# Antibody mutations against the Nostoc protein asl1434

The target is UPF0437 protein asl1434, from Nostoc sp.: MQVEETSIEEIQTKIKRLNSKAGQMKMDLHDLAEGLPTDYTQLMDVAAATYEIYRQLDELKQELKKLENAK

The starting binder is an antibody Fv with a heavy and a light chain: VH: EVQLVQSGAEVKKPGSSVKVSCKASGGTKFILRFSWVRQAPGQGLEWMGGINLVSDTANYAQKFQGRVTITADESTSTAYMELSSLRSEDTAVYYCARDFSYIPEGNWYVDSWGQGTLVTVSS VL: NFMLTQPHSVSESPGKTVTISCTRSSGSFESNAAYWYQQRPGSAPTTVIYRNSHRPSGVPDRFSGSIDSSSNSASLTISGLKTEDEADYYCQSYDSSLNRLVFGGGTKLTVL

The two are predicted to dock like this:
Amino acid sequence: MQVEETSIEEIQTKIKRLNSKAGQMKMDLHDLAEGLPTDYTQLMDVAAATYEIYRQLDELKQELKKLENAK
Amino acid sequence: EVQLVQSGAEVKKPGSSVKVSCKASGGTKFILRFSWVRQAPGQGLEWMGGINLVSDTANYAQKFQGRVTITADESTSTAYMELSSLRSEDTAVYYCARDFSYIPEGNWYVDSWGQGTLVTVSS
Amino acid sequence: NFMLTQPHSVSESPGKTVTISCTRSSGSFESNAAYWYQQRPGSAPTTVIYRNSHRPSGVPDRFSGSIDSSSNSASLTISGLKTEDEADYYCQSYDSSLNRLVFGGGTKLTVL
Repeated sequence: MQVEETSIEEIQTKIKRLNSKAGQMKMDLHDLAEGLPTDYTQLMDVAAATYEIYRQLDELKQELKKLENAK
Repeated sequence: EVQLVQSGAEVKKPGSSVKVSCKASGGTKFILRFSWVRQAPGQGLEWMGGINLVSDTANYAQKFQGRVTITADESTSTAYMELSSLRSEDTAVYYCARDFSYIPEGNWYVDSWGQGTLVTVSS
Repeated sequence: NFMLTQPHSVSESPGKTVTISCTRSSGSFESNAAYWYQQRPGSAPTTVIYRNSHRPSGVPDRFSGSIDSSSNSASLTISGLKTEDEADYYCQSYDSSLNRLVFGGGTKLTVL
């Protein structure tokens, strides 16, 4: 019980942190697009960073759902 | 293009520790992962561990578990590797690496290599 | 986890073609791709092939990569060999279950 609740809290904290990073990344994507063709060489890096954030969010949300359903 | 500059060569005694730094520059704040790879004289490349800056987690090769610590400072784009309880067989060139993945299922590879840091462990 | 096995050395004459193999003990290069690095003496490695068969900008088209599912192997082929190609070559793949890079033992290419 207590260990399971601590794990849920840890995952929720990670999700919150990544949602904040995702918000900043959306702004960076918008700014990059507004400035094109300036800095087009950063497109792949920005896309990869955005993808990795959401990939990890998806994994954490699935893990959280499993833990909540196990209750 | 990302450029990785490592701290200078070190000579250490057995039983001590070494901390190598790796500063990324060349125009992207979007570094996803750093890896540390070492190469003993006349030997191949050996992955020691890495840190994912998105998840803020490090993982290590089993051989180094308990002796290596990998950290990063996102504000300075700098990664660090500390290896403790040094032995003569730890004499090697230590490379930092910027890992990249173009394919989302975790097909990670080294996109950029640092110049290497020679660590010599001798009495 | 898995291992990547390369021949220790290969040699060939200038102008000829050489193929360096990388055999995977388990899993597949279809799932976790092969990557190839060139390391000249005294230098850091550089990437010459990514994602099995793609060349980074600046890598000559005489470098090519392929995979073969029947032998569970990747190959780096260098045609029109030049003396500057003399280097160590490493294959690499990713172990998704352990979140780590896996390197082959390296192949020393001599151009005679």

The site lies on the target's helices, across R17 to D28 and Q42 to Q56. It mixes nonpolar residues, such as L18, M25 and V46, with charged ones, such as K21, D45 and E52. All the structures and binding outcomes here are computed predictions, not measured results.

Residues are numbered sequentially along each chain, without an antibody numbering scheme. Each step is compared with the parent sequence, the best design up to that point.

1. What does V to I at heavy position 54 do, when the starting design has no reliable pose from which to read contacts? It ranks about the same and is set aside. The pose stays uncertain, so the structure offers no explanation.

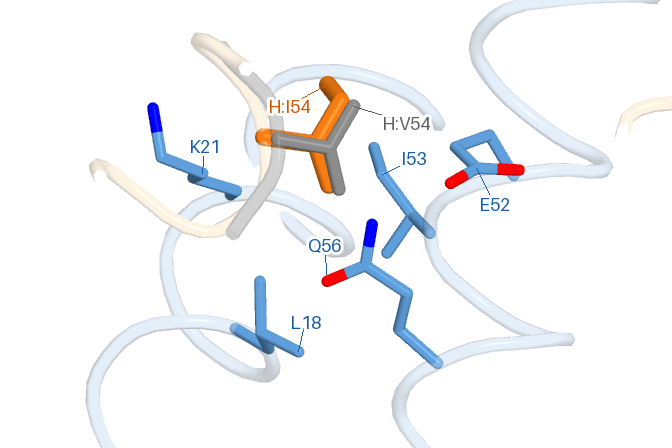
V to I at heavy position 54, with the old side chain gray, the new one orange, and target L18, K21, E52, I53 and Q56 blue. Only one of the repeated predictions is pictured each time, with dashes for its possible hydrogen bonds; the text goes by what most predictions agree on, which may be fewer bonds.

2. What about N to D at heavy position 52, where the asparagine's contacts are equally uncertain? The mutation is predicted to improve binding and enters the parent sequence. A credible pose appears, with heavy D52 hydrogen bonding to target Q56. That bond may outweigh the cost of placing a negative charge near target E52.

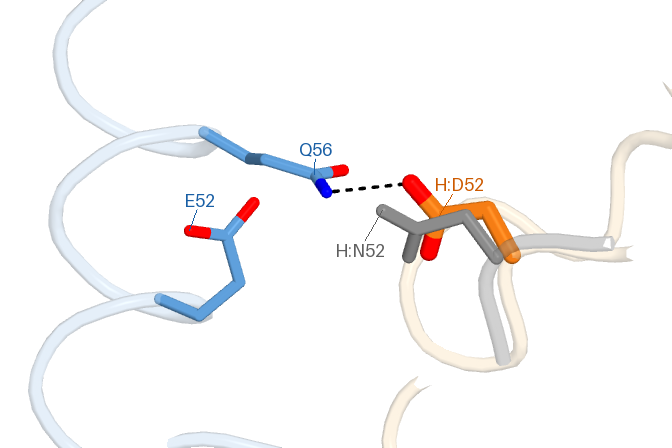
N to D at heavy position 52, beside target E52 and Q56.

3. Heavy F30 rests against target M25, D28, D45 and V46, so what follows from F to N at position 30? The variant ranks lower, and phenylalanine stays. Asparagine touches target M25 and A49 but loses the other partners. A small polar amide probably covers this patch less well than a broad ring.

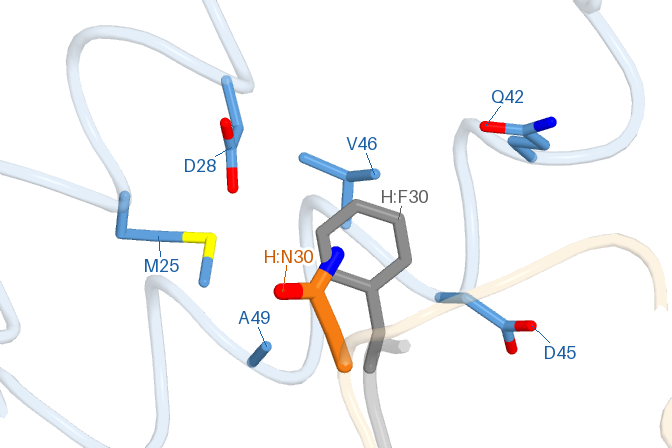
F to N at heavy position 30, with target M25, D28, D45, V46 and A49.

4. How does Y to D at heavy position 102 fare, given that the tyrosine leans on target M44? The rank is essentially unchanged, and tyrosine is retained. Aspartate makes no lasting contact, but heavy F100 now meets target M44, which may compensate.

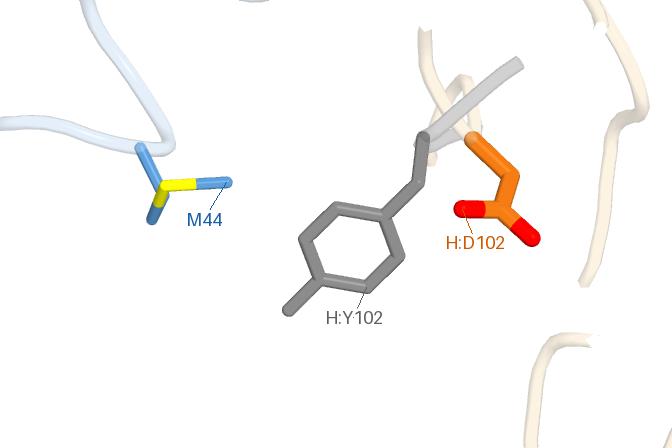
Y to D at heavy position 102, with target M44.

5. With heavy V54 now seated against target L18, I53 and Q56, what does V to I at position 54 do? Predicted binding is about the same, so valine stays. Isoleucine touches the same residues, suggesting that its extra carbon adds little.

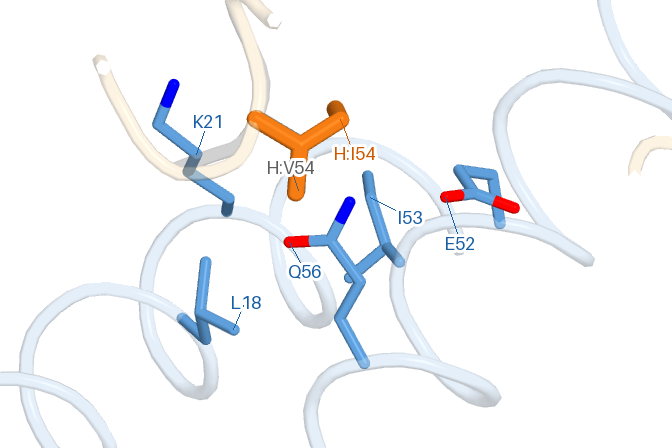
V to I at heavy position 54, near target L18, I53 and Q56.

6. What happens with F to Y at heavy position 30, where the ring lies against target M25, D28, D45 and V46? Tyrosine is slightly superior by the score and is carried forward. It contacts target M25, D28, V46 and A49 and hydrogen bonds to D28. Adding a hydroxyl while keeping the ring plausibly explains the small gain, although heavy L53 loses a backbone hydrogen bond to target K21.

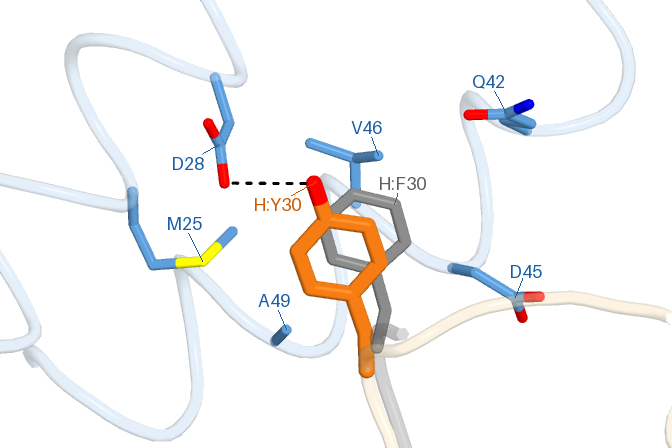
F to Y at heavy position 30, among target M25, D28, D45, V46 and A49.

7. Heavy G27, in the CDR-H1 loop, has no consistent partner on the target, so how does G to L at position 27 compare? It ranks far higher and joins the parent sequence. Leucine lies against target Q42 and D45, and heavy Y30 now reaches D45 too. The new side chain probably buries surface that glycine cannot cover, since even polar residues have carbon stems to pack against. It may also make the loop less flexible.

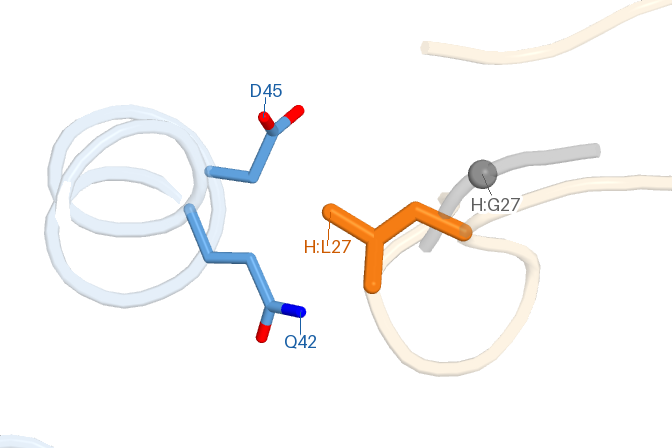
G to L at heavy position 27, with target Q42 and D45.

8. What comes of S to L at heavy position 101, a CDR-H3 serine that only grazes target A48? The two rank roughly level, and serine remains. Leucine reaches target Y51 and E52, but the salt bridge from heavy E74 to target K21 disappears, among other shifts. The gains and losses may cancel.

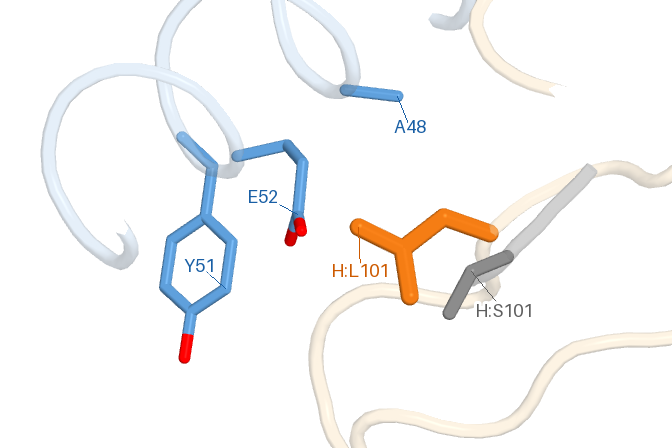
S to L at heavy position 101, with target A48, Y51 and E52.

9. And S to Y at heavy position 55, a CDR-H2 serine that brushes target R17 and Q56? This is predicted to weaken binding and is dropped. Tyrosine contacts target K14, Q56 and L60, with backbone hydrogen bonds to K14 and Q56. However, heavy L53 and V54 lose their backbone bonds to target R17, and heavy E74 loses its salt bridge. Fitting the ring may cost more than its contacts return.

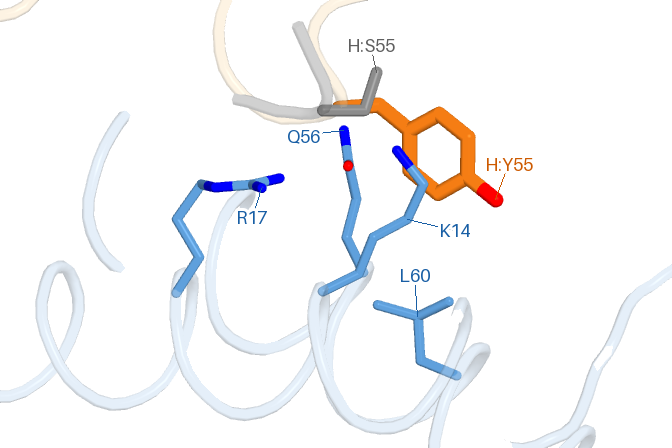
S to Y at heavy position 55, with target K14, R17, Q56 and L60.

10. Heavy L32 sits against target A49 and E52, so what does L to F at position 32 bring? The variant is far inferior by the score, and leucine is kept. Phenylalanine holds those contacts and adds target A48, while heavy L53 and V54 lose their backbone bonds to target R17. The ring may be too bulky here, displacing the neighboring loop.

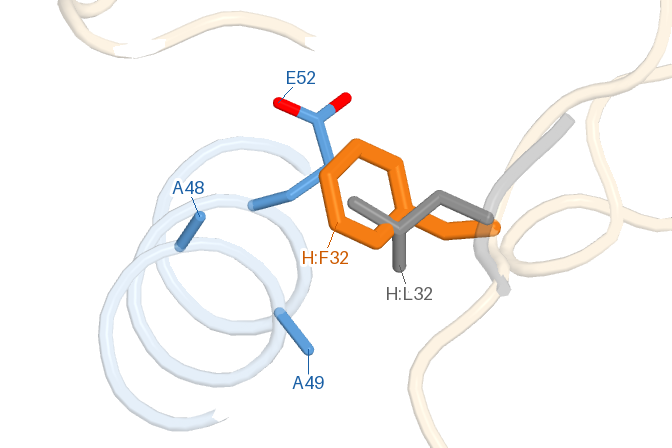
L to F at heavy position 32, with target A48, A49 and E52.

11. How does L to I at heavy position 32 affect that same contact with target A49 and E52? Predicted binding hardly moves, and the parent sequence stands. Isoleucine keeps both partners, as one might expect from a nonpolar side chain of equal size.

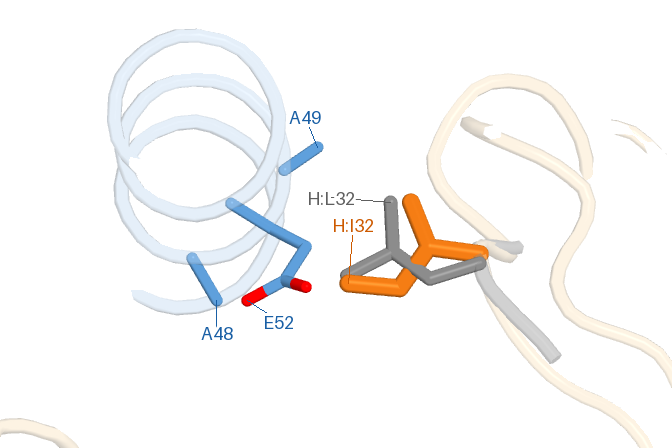
L to I at heavy position 32, with target A48, A49 and E52.

12. What is the effect of L to W at heavy position 53, where leucine makes a backbone hydrogen bond to target R17? It is predicted to impair binding severely and is discarded. Tryptophan finds no stable contact, and neighboring heavy V54 comes away from target L18 and I53. The large ring probably disturbs how CDR-H2 sits.

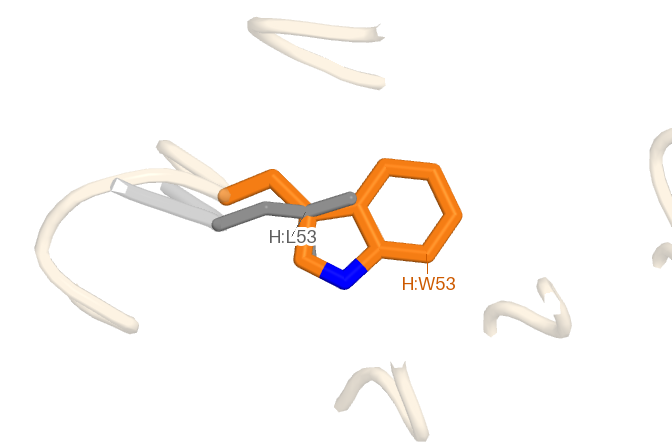
L to W at heavy position 53, with no target residue near enough to draw.

13. Heavy D52 hydrogen bonds to target Q56 while lying near the like charge of target E52, so how does D to S at position 52 fare? It ranks lower, and aspartate stays. Serine removes the charge but scarcely reaches Q56, and heavy L53 loses its bond to target R17. Keeping these hydrogen bonds seems to matter more than relieving the repulsion.

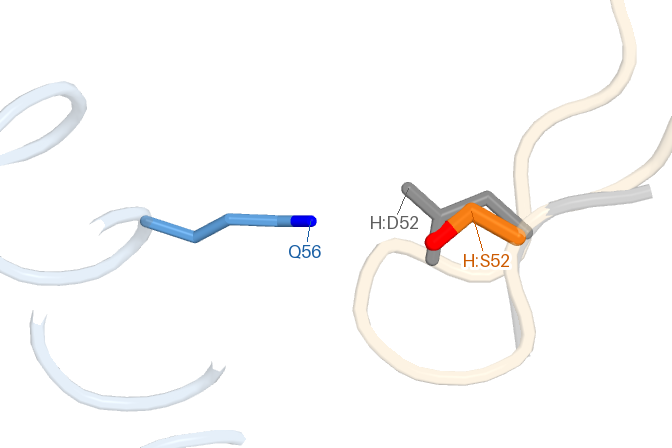
D to S at heavy position 52, with target Q56.

14. What does Y to N at heavy position 30 do, when tyrosine covers target M25, D28, D45, V46 and A49 and hydrogen bonds to D28? The variant ranks far lower and is not kept. It has no trustworthy pose, so its contacts cannot be read, but the result fits step 3 in suggesting that the ring anchors the binder.

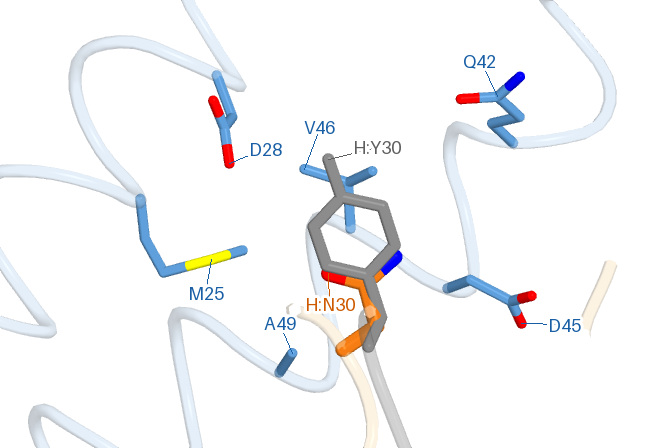
Y to N at heavy position 30, with target M25, D28, D45, V46 and A49.

15. What about Y to V at heavy position 30, replacing the same ring and its bond to target D28 with a nonpolar branch? This is predicted to weaken binding greatly, so tyrosine remains. Valine touches target D45, V46 and A49 but misses M25 and D28. Nonpolar character alone appears insufficient without the reach to span the patch.

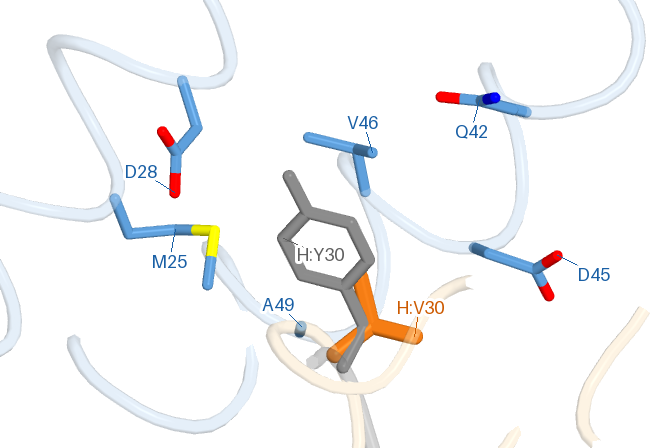
Y to V at heavy position 30, with target M25, D28, D45, V46 and A49.

16. How does L to V at heavy position 32 compare, shortening the side chain that meets target A49 and E52? It is about equal by the score, and leucine stays. Valine keeps only A49, which suggests that this position's contact with target E52 is dispensable.

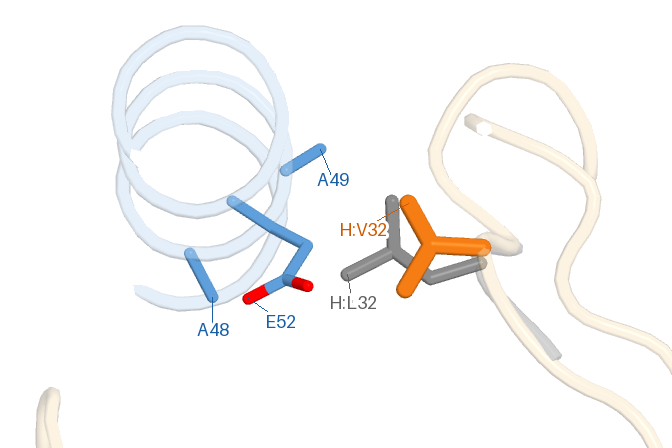
L to V at heavy position 32, with target A48, A49 and E52.

17. What does V to I at heavy position 54 do now that valine has a backbone hydrogen bond to target R17, besides touching L18, I53 and Q56? The rank is again about the same, and valine is retained. Isoleucine preserves those contacts and adds target E52, while heavy W108 loses E52 and heavy L53 loses R17, apparently an even trade.

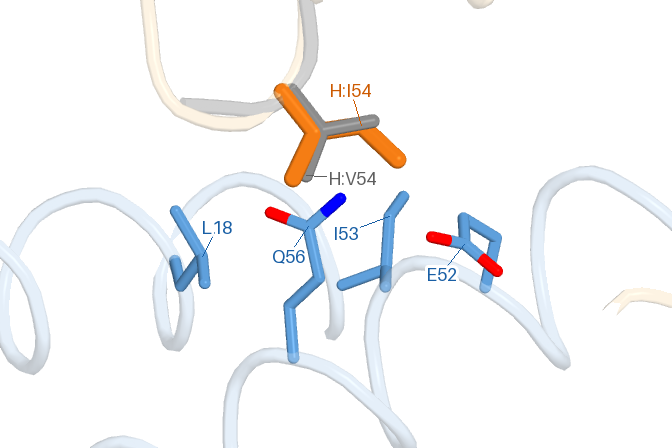
V to I at heavy position 54, with target L18, E52, I53 and Q56.

The best design overall is the parent sequence from step 7: VH: EVQLVQSGAEVKKPGSSVKVSCKASGLTKYILRFSWVRQAPGQGLEWMGGIDLVSDTANYAQKFQGRVTITADESTSTAYMELSSLRSEDTAVYYCARDFSYIPEGNWYVDSWGQGTLVTVSS VL: NFMLTQPHSVSESPGKTVTISCTRSSGSFESNAAYWYQQRPGSAPTTVIYRNSHRPSGVPDRFSGSIDSSSNSASLTISGLKTEDEADYYCQSYDSSLNRLVFGGGTKLTVL

Its heavy chain carries G to L at position 27, F to Y at position 30 and N to D at position 52, and its light chain is unchanged. It ranks far higher than the start, though its predicted interface is only moderately confident.

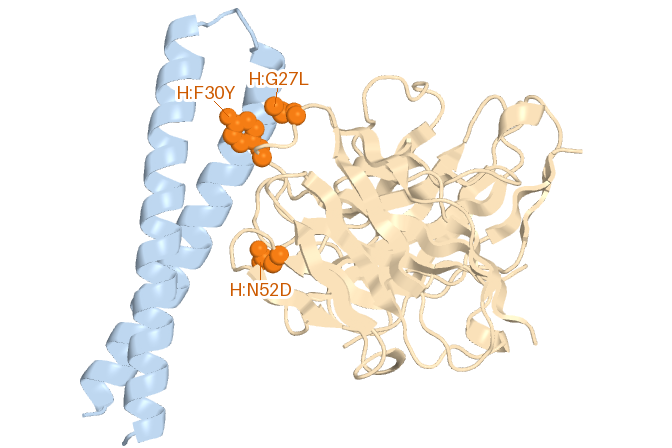
The whole final complex, with the target pale blue, the binder pale orange and the side chains that differ from the start as orange spheres.

For this target, the predictions favor an interface carried by the heavy chain. In CDR-H1, they prefer leucine at position 27 against target Q42 and D45, and an aromatic ring at position 30, with tyrosine slightly ahead. Heavy position 32 accepts leucine, isoleucine or valine. In CDR-H2, they prefer aspartate at position 52, bonded to target Q56, followed by leucine at 53 and either valine or isoleucine at 54. Modelled salt bridges from heavy K29, E74 and R98 to target D28, K21 and D45, respectively, accompany these contacts, though no mutation tests them directly.

The CDR-H3 mutations tried at heavy positions 101 and 102 make little difference. What the predictions disfavor is a small side chain at heavy position 30, serine or asparagine at 52, and bulky rings at 32, 53 or 55, where added size comes with lost contacts between CDR-H2 and the target.